Reading a nanobody interface on Csm2

A tyrosine stands on a helix of the CRISPR system Cms protein Csm2 from Pseudomonadota, offering a broad ring to pack against and a hydroxyl for hydrogen bonding. Csm2 is our target, and all three binding loops of a 122-residue nanobody gather around this residue. Every structure and binding outcome below comes from prediction, and none has been measured.

Target sequence: MANHIPGRGTSAPRPNSSNPGYRSSDERARRDDEPNIDTSRIRFGDQIAPTLYSDVAEAAARSIADTSMRDANKATQLRRFYDELVMLQGKVGNSEDRFHAQAPYIQMLKAKVAYAMGRKKVDANFDRLLRHIVDQATDHRSLAQAKLFMEAFMAFYKVHRPQD

Starting binder sequence: EVQLVESGGGLVQPGGSLTLSCAASGSTSSIVFTAWYRQAPGKKRELVAGIYRFGVTYYMDSVKGRFTISRDNAKNSVYLQMNSLRAEDTAVYYCAATTREFPSSEEDFQYWGQGTLVTVSS

Backbone model:
Amino acid sequence: MANHIPGRGTSAPRPNSSNPGYRSSDERARRDDEPNIDTSRIRFGDQIAPTLYSDVAEAAARSIADTSMRDANKATQLRRFYDELVMLQGKVGNSEDRFHAQAPYIQMLKAKVAYAMGRKKVDANFDRLLRHIVDQATDHRSLAQAKLFMEAFMAFYKVHRPQD
Amino acid sequence: EVQLVESGGGLVQPGGSLTLSCAASGSTSSIVFTAWYRQAPGKKRELVAGIYRFGVTYYMDSVKGRFTISRDNAKNSVYLQMNSLRAEDTAVYYCAATTREFPSSEEDFQYWGQGTLVTVSS
Repeated sequence: MANHIPGRGTSAPRPNSSNPGYRSSDERARRDDEPNIDTSRIRFGDQIAPTLYSDVAEAAARSIADTSMRDANKATQLRRFYDELVMLQGKVGNSEDRFHAQAPYIQMLKAKVAYAMGRKKVDANFDRLLRHIVDQATDHRSLAQAKLFMEAFMAFYKVHRPQD
Repeated sequence: EVQLVESGGGLVQPGGSLTLSCAASGSTSSIVFTAWYRQAPGKKRELVAGIYRFGVTYYMDSVKGRFTISRDNAKNSVYLQMNSLRAEDTAVYYCAATTREFPSSEEDFQYWGQGTLVTVSS
């Protein structure tokens, strides 16, 4: 063995993607890439916390900026997801009918972030964060809240990862 | 260029199964994401399922657990296994492919097949 890398998984091979609708890594892959970000304060809907777009967004930004993967979570990479969310929200506006028409592409953000993670462009914490945001965006109003949250997140992200 | 040819459509009873195939030919190495769309009469075309080259998949909510998308690189083909079929699955199914990593609408897909009809009827 040339070396031993901390956090490296076992020698068992990764299985093929086994689940329709969501690519969950095998048990060993998830352990090696296990996220620890706390998304419990990120809630959209009829009642939102007064600090959702401030303290909550900043805490998420700090968690994502604090990655052990040197080349992961670059601001330019994360901005691609924010820009897409802005575009989708713009297509939906205040129309629930348009929300339903765009729902597949909103949900596809989860596949896109999993793809970026497999290419080591984002880490497991950003994967969990984005999936949580998408899961909370269940109508045109919560989609608008998701966009505002990501806007606040991106603003704080520049503070916590300025070298990008 | 890329050509996509669908096959496997037909008439099937509710609860039945059907496998759709999408055979790709031409300069396929640039394809990043391959998808199945469907269009029922009088309805807008909708994204059903898709698969990235890296193996990550997407499914619309109403087909999760019933449909499985897969890829056979040796045959340069993508498959849609459809189980527990329902009347609402009746549609023309289209294979589509794109070189873009972040497709966000059907306009982002450069290559389309001609479609294959699936009819679920008792």

Numbering runs sequentially along each chain and follows no antibody scheme. The tyrosine is target Tyr115. Its helical neighborhood includes the nonpolar Met108, Ala111 and Ala114 and the positively charged Lys112 and Arg119, while another helical stretch supplies Arg80, Phe81 and Glu84. Each step edits the best design so far, called the incumbent, and is compared with it.

Step 1 makes Val32Leu and Glu101Gln, and predicted binding favors the incumbent by a wide margin. Binder Val32 in CDR1 and Glu101 in CDR3 both rest against target Tyr115, and the glutamate forms a salt bridge with target Arg119. Glutamine gives up that charge, and leucine needs more room. Either could hurt, but the variant cannot be placed reliably on the target, so its contacts are unknown.

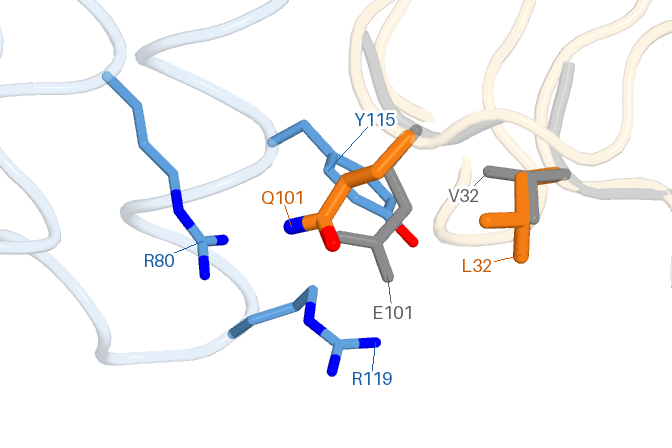
Glu101Gln and Val32Leu near target Arg80, Tyr115 and Arg119, with old side chains gray, new ones orange and target residues blue. In every panel, a dashed line is a polar contact in that particular model; some don't hold up in repeat predictions, and the text doesn't count them.

Step 2 combines Phe33Trp, Tyr52Phe, Phe102Tyr and Glu106Tyr, after which the target is expected to be bound far less well. In the incumbent, Phe33 lies on target Met108, Tyr52 on target Ala111, Lys112 and Tyr115, and Phe102 on target Arg80, Phe81 and Lys112. Binder Glu106 only grazes target Tyr105. With aromatic side chains altered in every loop and no dependable structure, no single edit can be blamed.

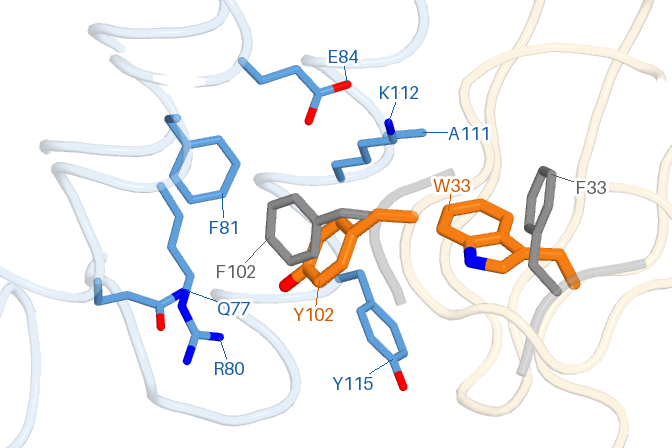
Phe102Tyr and Phe33Trp with target Arg80, Phe81, Glu84, Lys112 and Tyr115.

Step 3 puts Ser104Phe and Ser105Gly into CDR3, which strongly disfavors binding in the prediction. Both binder serines lightly brush target Lys91 and Tyr105, and Ser104 also approaches target Glu84, Met87 and Lys112. The variant's position is uncertain, but a phenyl ring may be too large here, and glycine may loosen the loop.

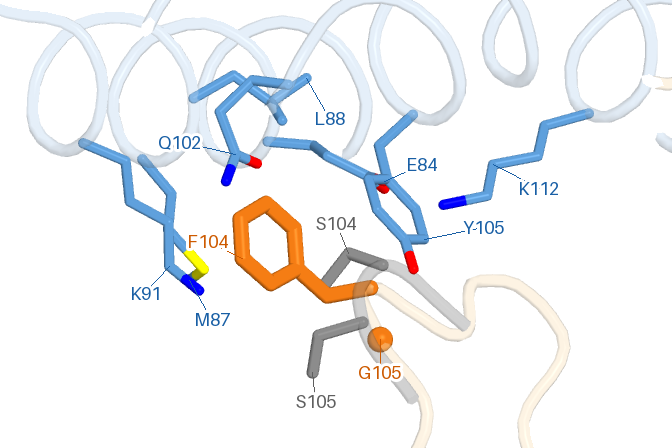
Ser104Phe and Ser105Gly with target Glu84, Met87, Lys91 and Tyr105.

Once Ser104Val and Ser105Asn are made in step 4, the modelled interaction is undermined. These are milder replacements for the same serines, and the loss is smaller, though again no clear binding arrangement emerges. Light contact need not mean spare room: this part of the loop may suit small polar side chains.

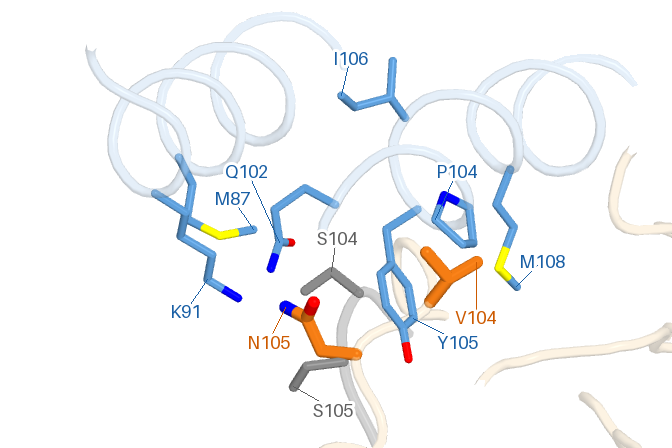
Ser104Val and Ser105Asn, laid onto the incumbent's pose, with target Met87, Lys91 and Tyr105.

Step 5 tries Phe33Leu alone, and the variant is predicted to be the weaker binder. The binder's ring normally presses against target Met108, and methionine's polarizable sulfur pairs well with aromatic rings. Leucine stays hydrophobic but loses the flat face and some reach. Its contacts are unresolved, yet this isolated edit suggests that shape matters here as well as greasiness.

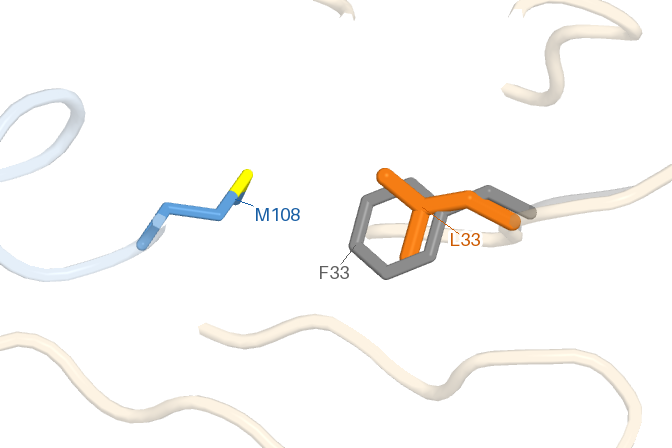
Phe33Leu beside target Met108.

Step 6 sets Val56Leu and Pro103Arg against the incumbent, which keeps a large computed advantage. Binder Val56 in CDR2 fits against target Ala111 and Ala114. Binder Pro103 touches target Met108 and hydrogen-bonds through its backbone to target Lys112. Leucine could crowd the alanines, while arginine removes proline's rigidity and brings positive charge toward a lysine. Without a trustworthy model of the complex, both remain conjectures.

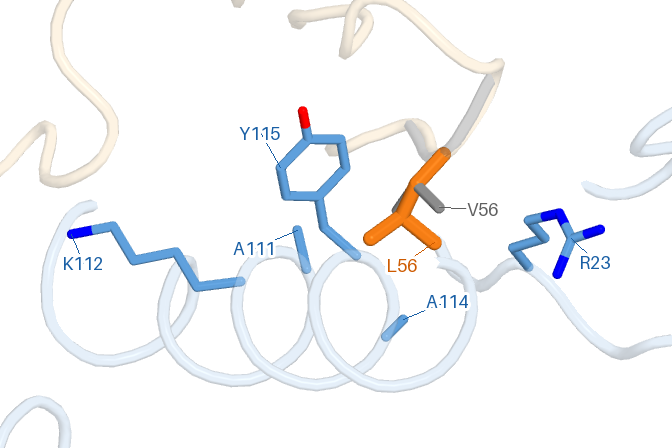
Val56Leu, superimposed on the incumbent's pose, with target Ala111, Ala114 and Tyr115.

Following Phe33Tyr and Tyr59Phe in step 7, the target is predicted to be bound much more weakly. Binder Tyr59 has no lasting contact with the target, so suspicion falls on position 33, where a new hydroxyl might be buried beside target Met108. However, the variant has no settled placement, and an effect of position 59 on CDR2 cannot be excluded.

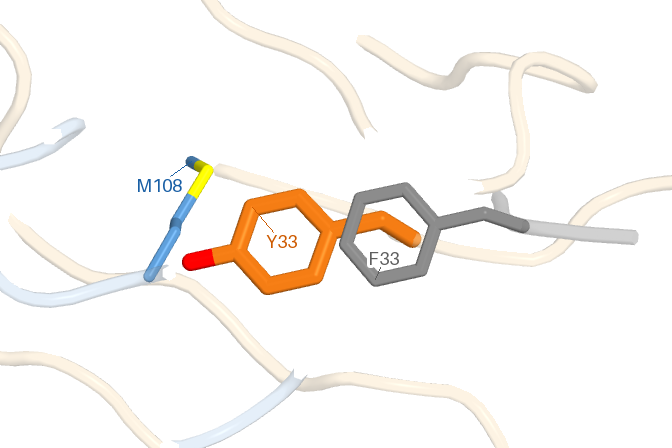
Phe33Tyr beside target Met108.

Step 8 introduces Tyr52Phe, Phe54Ser, Tyr58Phe and Ser104Val, a set that heavily disfavors computed binding. In the incumbent, Phe54 covers target Tyr115 and Gly118, and Tyr58 lies along target Pro104, Gln107 and Met108. The edits strip a ring and two tyrosine hydroxyls from CDR2 and repeat the valine of step 4. No reliable structure separates their effects, so the verdict applies only to the group.

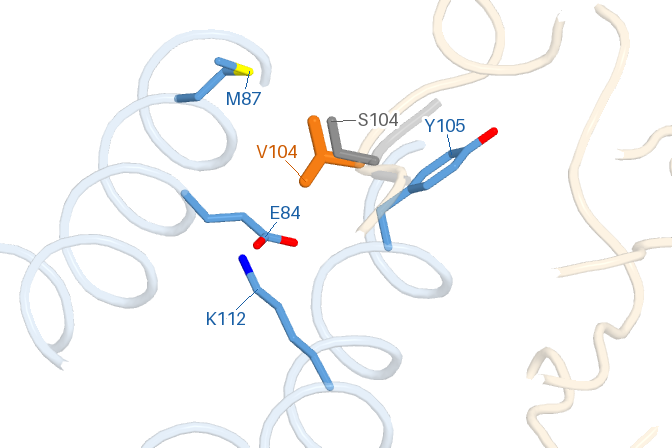
Ser104Val with target Glu84, Met87, Tyr105 and Lys112.

Once Tyr58Phe is made by itself in step 9, the predicted interaction is strengthened. Binder Phe58 keeps the tyrosine's contacts with target Pro104, Gln107 and Met108. This largely nonpolar patch may prefer a ring with no hydroxyl to pull away from water. Elsewhere, binder Ser104 gains a hydrogen bond to target Glu84. The edit is carried forward, and its presence in step 8 shows how a losing group can conceal a useful member.

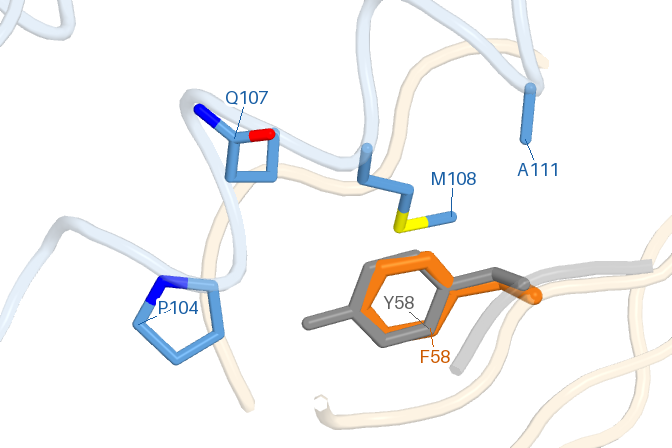
Tyr58Phe with target Pro104, Gln107, Met108 and Ala111.

Step 10 pairs Phe54Trp with Ser105Trp, and the variant is expected to be a far weaker binder than the incumbent. Binder Phe54 leans on target Tyr115, while binder Ser105 skims target Lys91 and Tyr105. Tryptophan is the bulkiest side chain, so crowding at either place is plausible, although the modelled complex is too uncertain to show it.

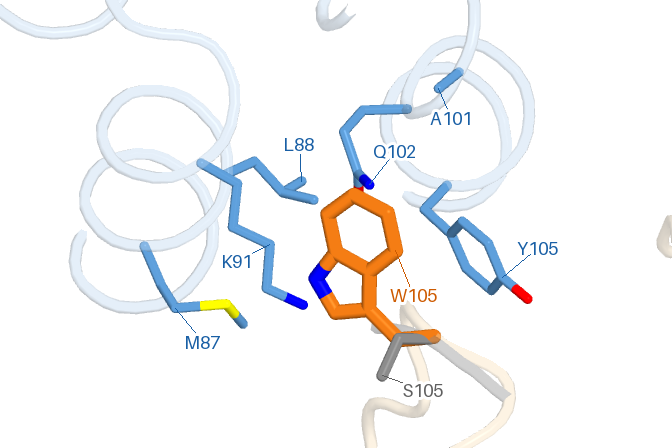
Ser105Trp, laid onto the incumbent's pose, with target Met87, Lys91, Gln102 and Tyr105.

Step 11 makes Tyr52Lys and Thr57Phe, and the predicted advantage lies overwhelmingly with the incumbent. Lysine replaces a binder ring that sits on target Ala111, Lys112 and Tyr115, possibly bringing like charges together. Phenylalanine adds bulk where binder Thr57 only just reaches target Ala111. Either might explain the loss, but the new contacts cannot be read with confidence.

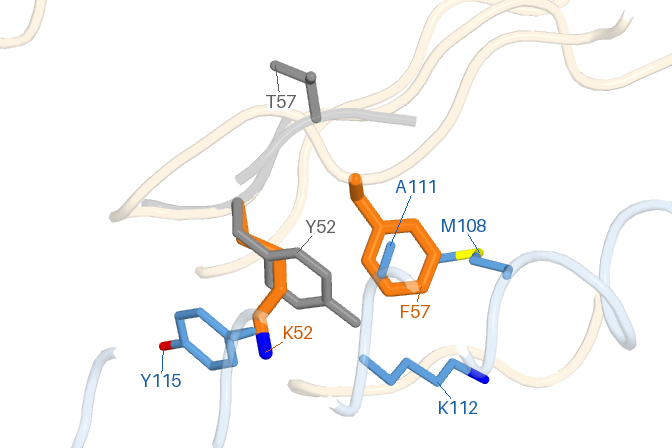
Tyr52Lys and Thr57Phe, superimposed on the incumbent's pose, with target Met108, Ala111, Lys112 and Tyr115.

Following Phe102Trp in step 12, the target is expected to be bound less well. Binder Trp102 meets the same target residues as the phenylalanine: Arg80, Phe81, Glu84 and Lys112. The contacts therefore do not explain the loss, though the larger ring may fit less comfortably among them.

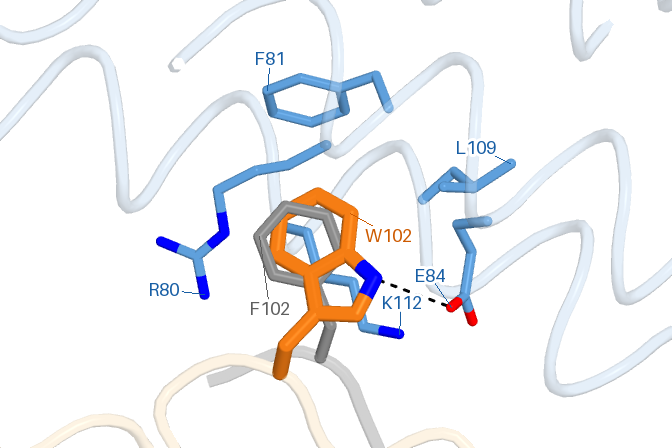
Phe102Trp with target Arg80, Phe81, Glu84, Leu109 and Lys112.

Step 13 brings in Tyr52Val and Phe102Met, which together favor predicted binding. Binder Val52 keeps target Ala111 and Tyr115 but lets go of Lys112, and binder Met102 keeps target Arg80, Phe81 and Lys112 but loses Glu84. Their neighbors adjust. Binder Phe33 now reaches target Ala111 and Lys112, and binder Phe54 reaches target Gly118, while binder Val56, Phe58 and Pro103 lose touch with target Tyr115, Pro104 and Met108, respectively. Smaller side chains may let the loops settle differently, but neither edit can claim the gain alone. Both pass into the new incumbent.

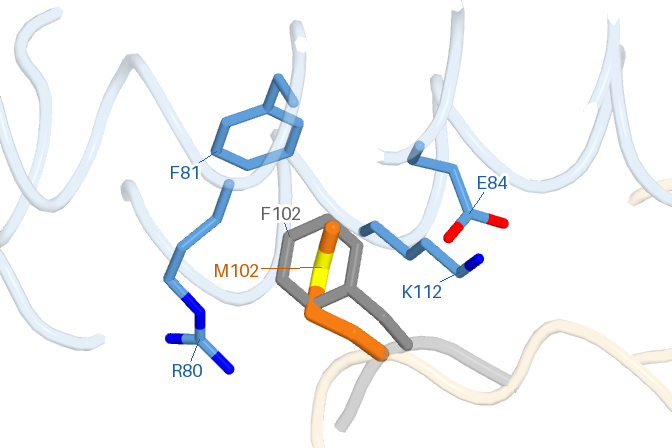
Phe102Met with target Arg80, Phe81, Glu84 and Lys112.

Once step 14 makes Val52Phe, Arg53Asp, Phe54Asn and Met102Phe, the modelled interaction is strengthened. The binder's rings at 52 and 102 recover contact with target Lys112 and Glu84, respectively. Binder Asp53 lies against target Tyr115 as the arginine did, and adds a hydrogen bond to it. Its negative charge may also better suit a surface bearing Lys112 and Arg119. Binder Asn54 retains target Tyr115 while giving up Gly118 and Arg119.

Farther away, binder Ser104 regains its hydrogen bond to target Glu84, binder Leu47 shifts from target Pro104 to Met108, and binder Phe33 withdraws from target Ala111 and Lys112. All four edits are carried forward, with the credit undivided.

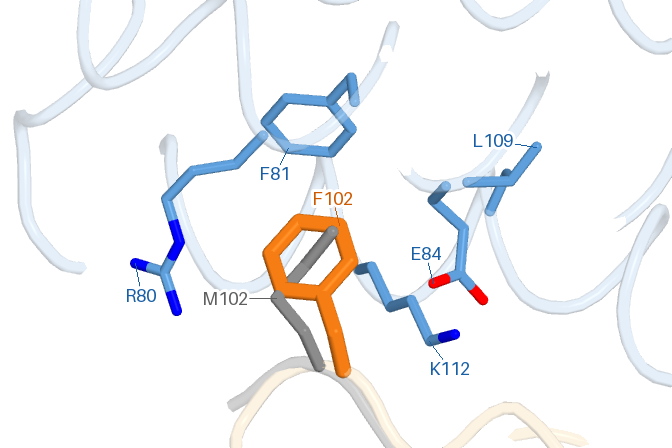
Met102Phe with target Arg80, Phe81, Glu84, Leu109 and Lys112.

Step 15 tries Thr28Val and Gln110Asp, giving a variant predicted to bind about as well as the incumbent. Neither binder position holds a steady contact with the target before or after. A backbone hydrogen bond between binder Ser104 and target Lys91 disappears at no evident cost. The incumbent stays.

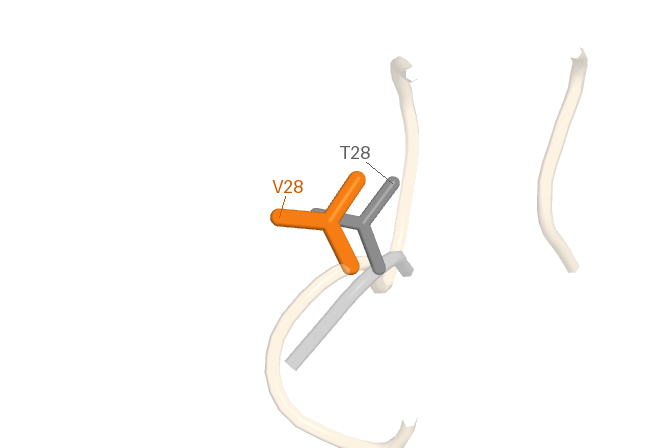
Thr28Val, with no target residue near enough to draw.

Step 16 sets Asp53Asn and Ser105Pro against the incumbent, and the computed advantage goes to the incumbent. Binder Asn53 preserves the packing and hydrogen bond with target Tyr115. Binder Pro105 settles onto target Tyr105, and binder Pro103 onto target Lys112. However, the hydrogen bonds from binder Tyr37 to target Tyr105 and from binder Ser104 to target Glu84 vanish, as does binder Leu47's contact with target Met108. Proline may reshape the loop at its neighbors' expense, though the lost charge at position 53 could also matter.

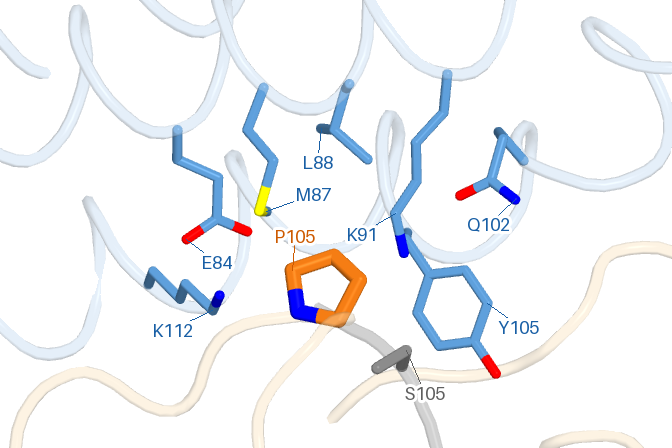
Ser105Pro with target Glu84, Met87, Lys91, Tyr105 and Lys112.

The best design of the series is the one from step 14, predicted to bind far better than the start and modelled with a confident interface. Its net edits are Tyr52Phe, Arg53Asp, Phe54Asn and Tyr58Phe, all in CDR2.

Final binder sequence: EVQLVESGGGLVQPGGSLTLSCAASGSTSSIVFTAWYRQAPGKKRELVAGIFDNGVTFYMDSVKGRFTISRDNAKNSVYLQMNSLRAEDTAVYYCAATTREFPSSEEDFQYWGQGTLVTVSS

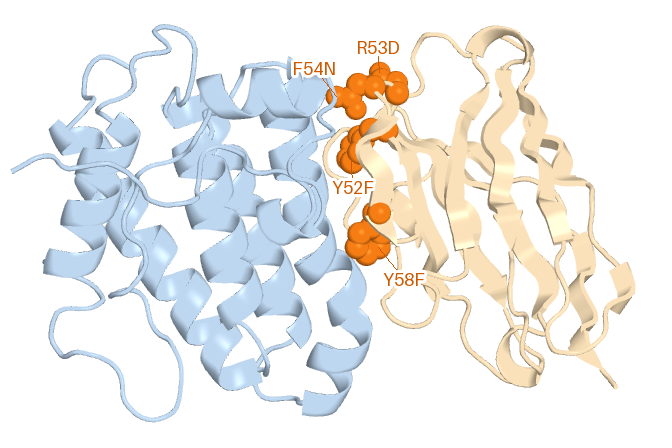
The whole final complex, with the target pale blue, the binder pale orange and side chains that differ from the start as orange spheres.

The predictions favor a binder that surrounds target Tyr115 with both packing and polar partners, here Val32, Phe52, Asp53, Asn54 and Glu101, the last also forming salt bridges with target Arg80 and Arg119. Along the target's nonpolar strip of Pro104, Met108, Ala111 and Ala114, they favor plain hydrophobic side chains. Single edits support phenylalanine over leucine at binder position 33 and over tyrosine at 58, and binder Val56, Leu47 and Met60 complete the cover. Binder position 52 accommodates either valine or phenylalanine in the improved combinations, and the binder's framework Tyr37 supplies a hydrogen bond to target Tyr105.

In CDR3, the favored arrangement has Phe102 against target Arg80 and Phe81, with methionine tolerated in one combination and tryptophan disfavored. Binder Pro103, Ser104 and Ser105 follow, holding hydrogen bonds to target Lys112 and Glu84 through the first two. The predictions argue against replacing those serines with larger residues, adding positive charge near target Lys112 or neutralizing binder Glu101, although each of these cautions rests on edits tested in groups.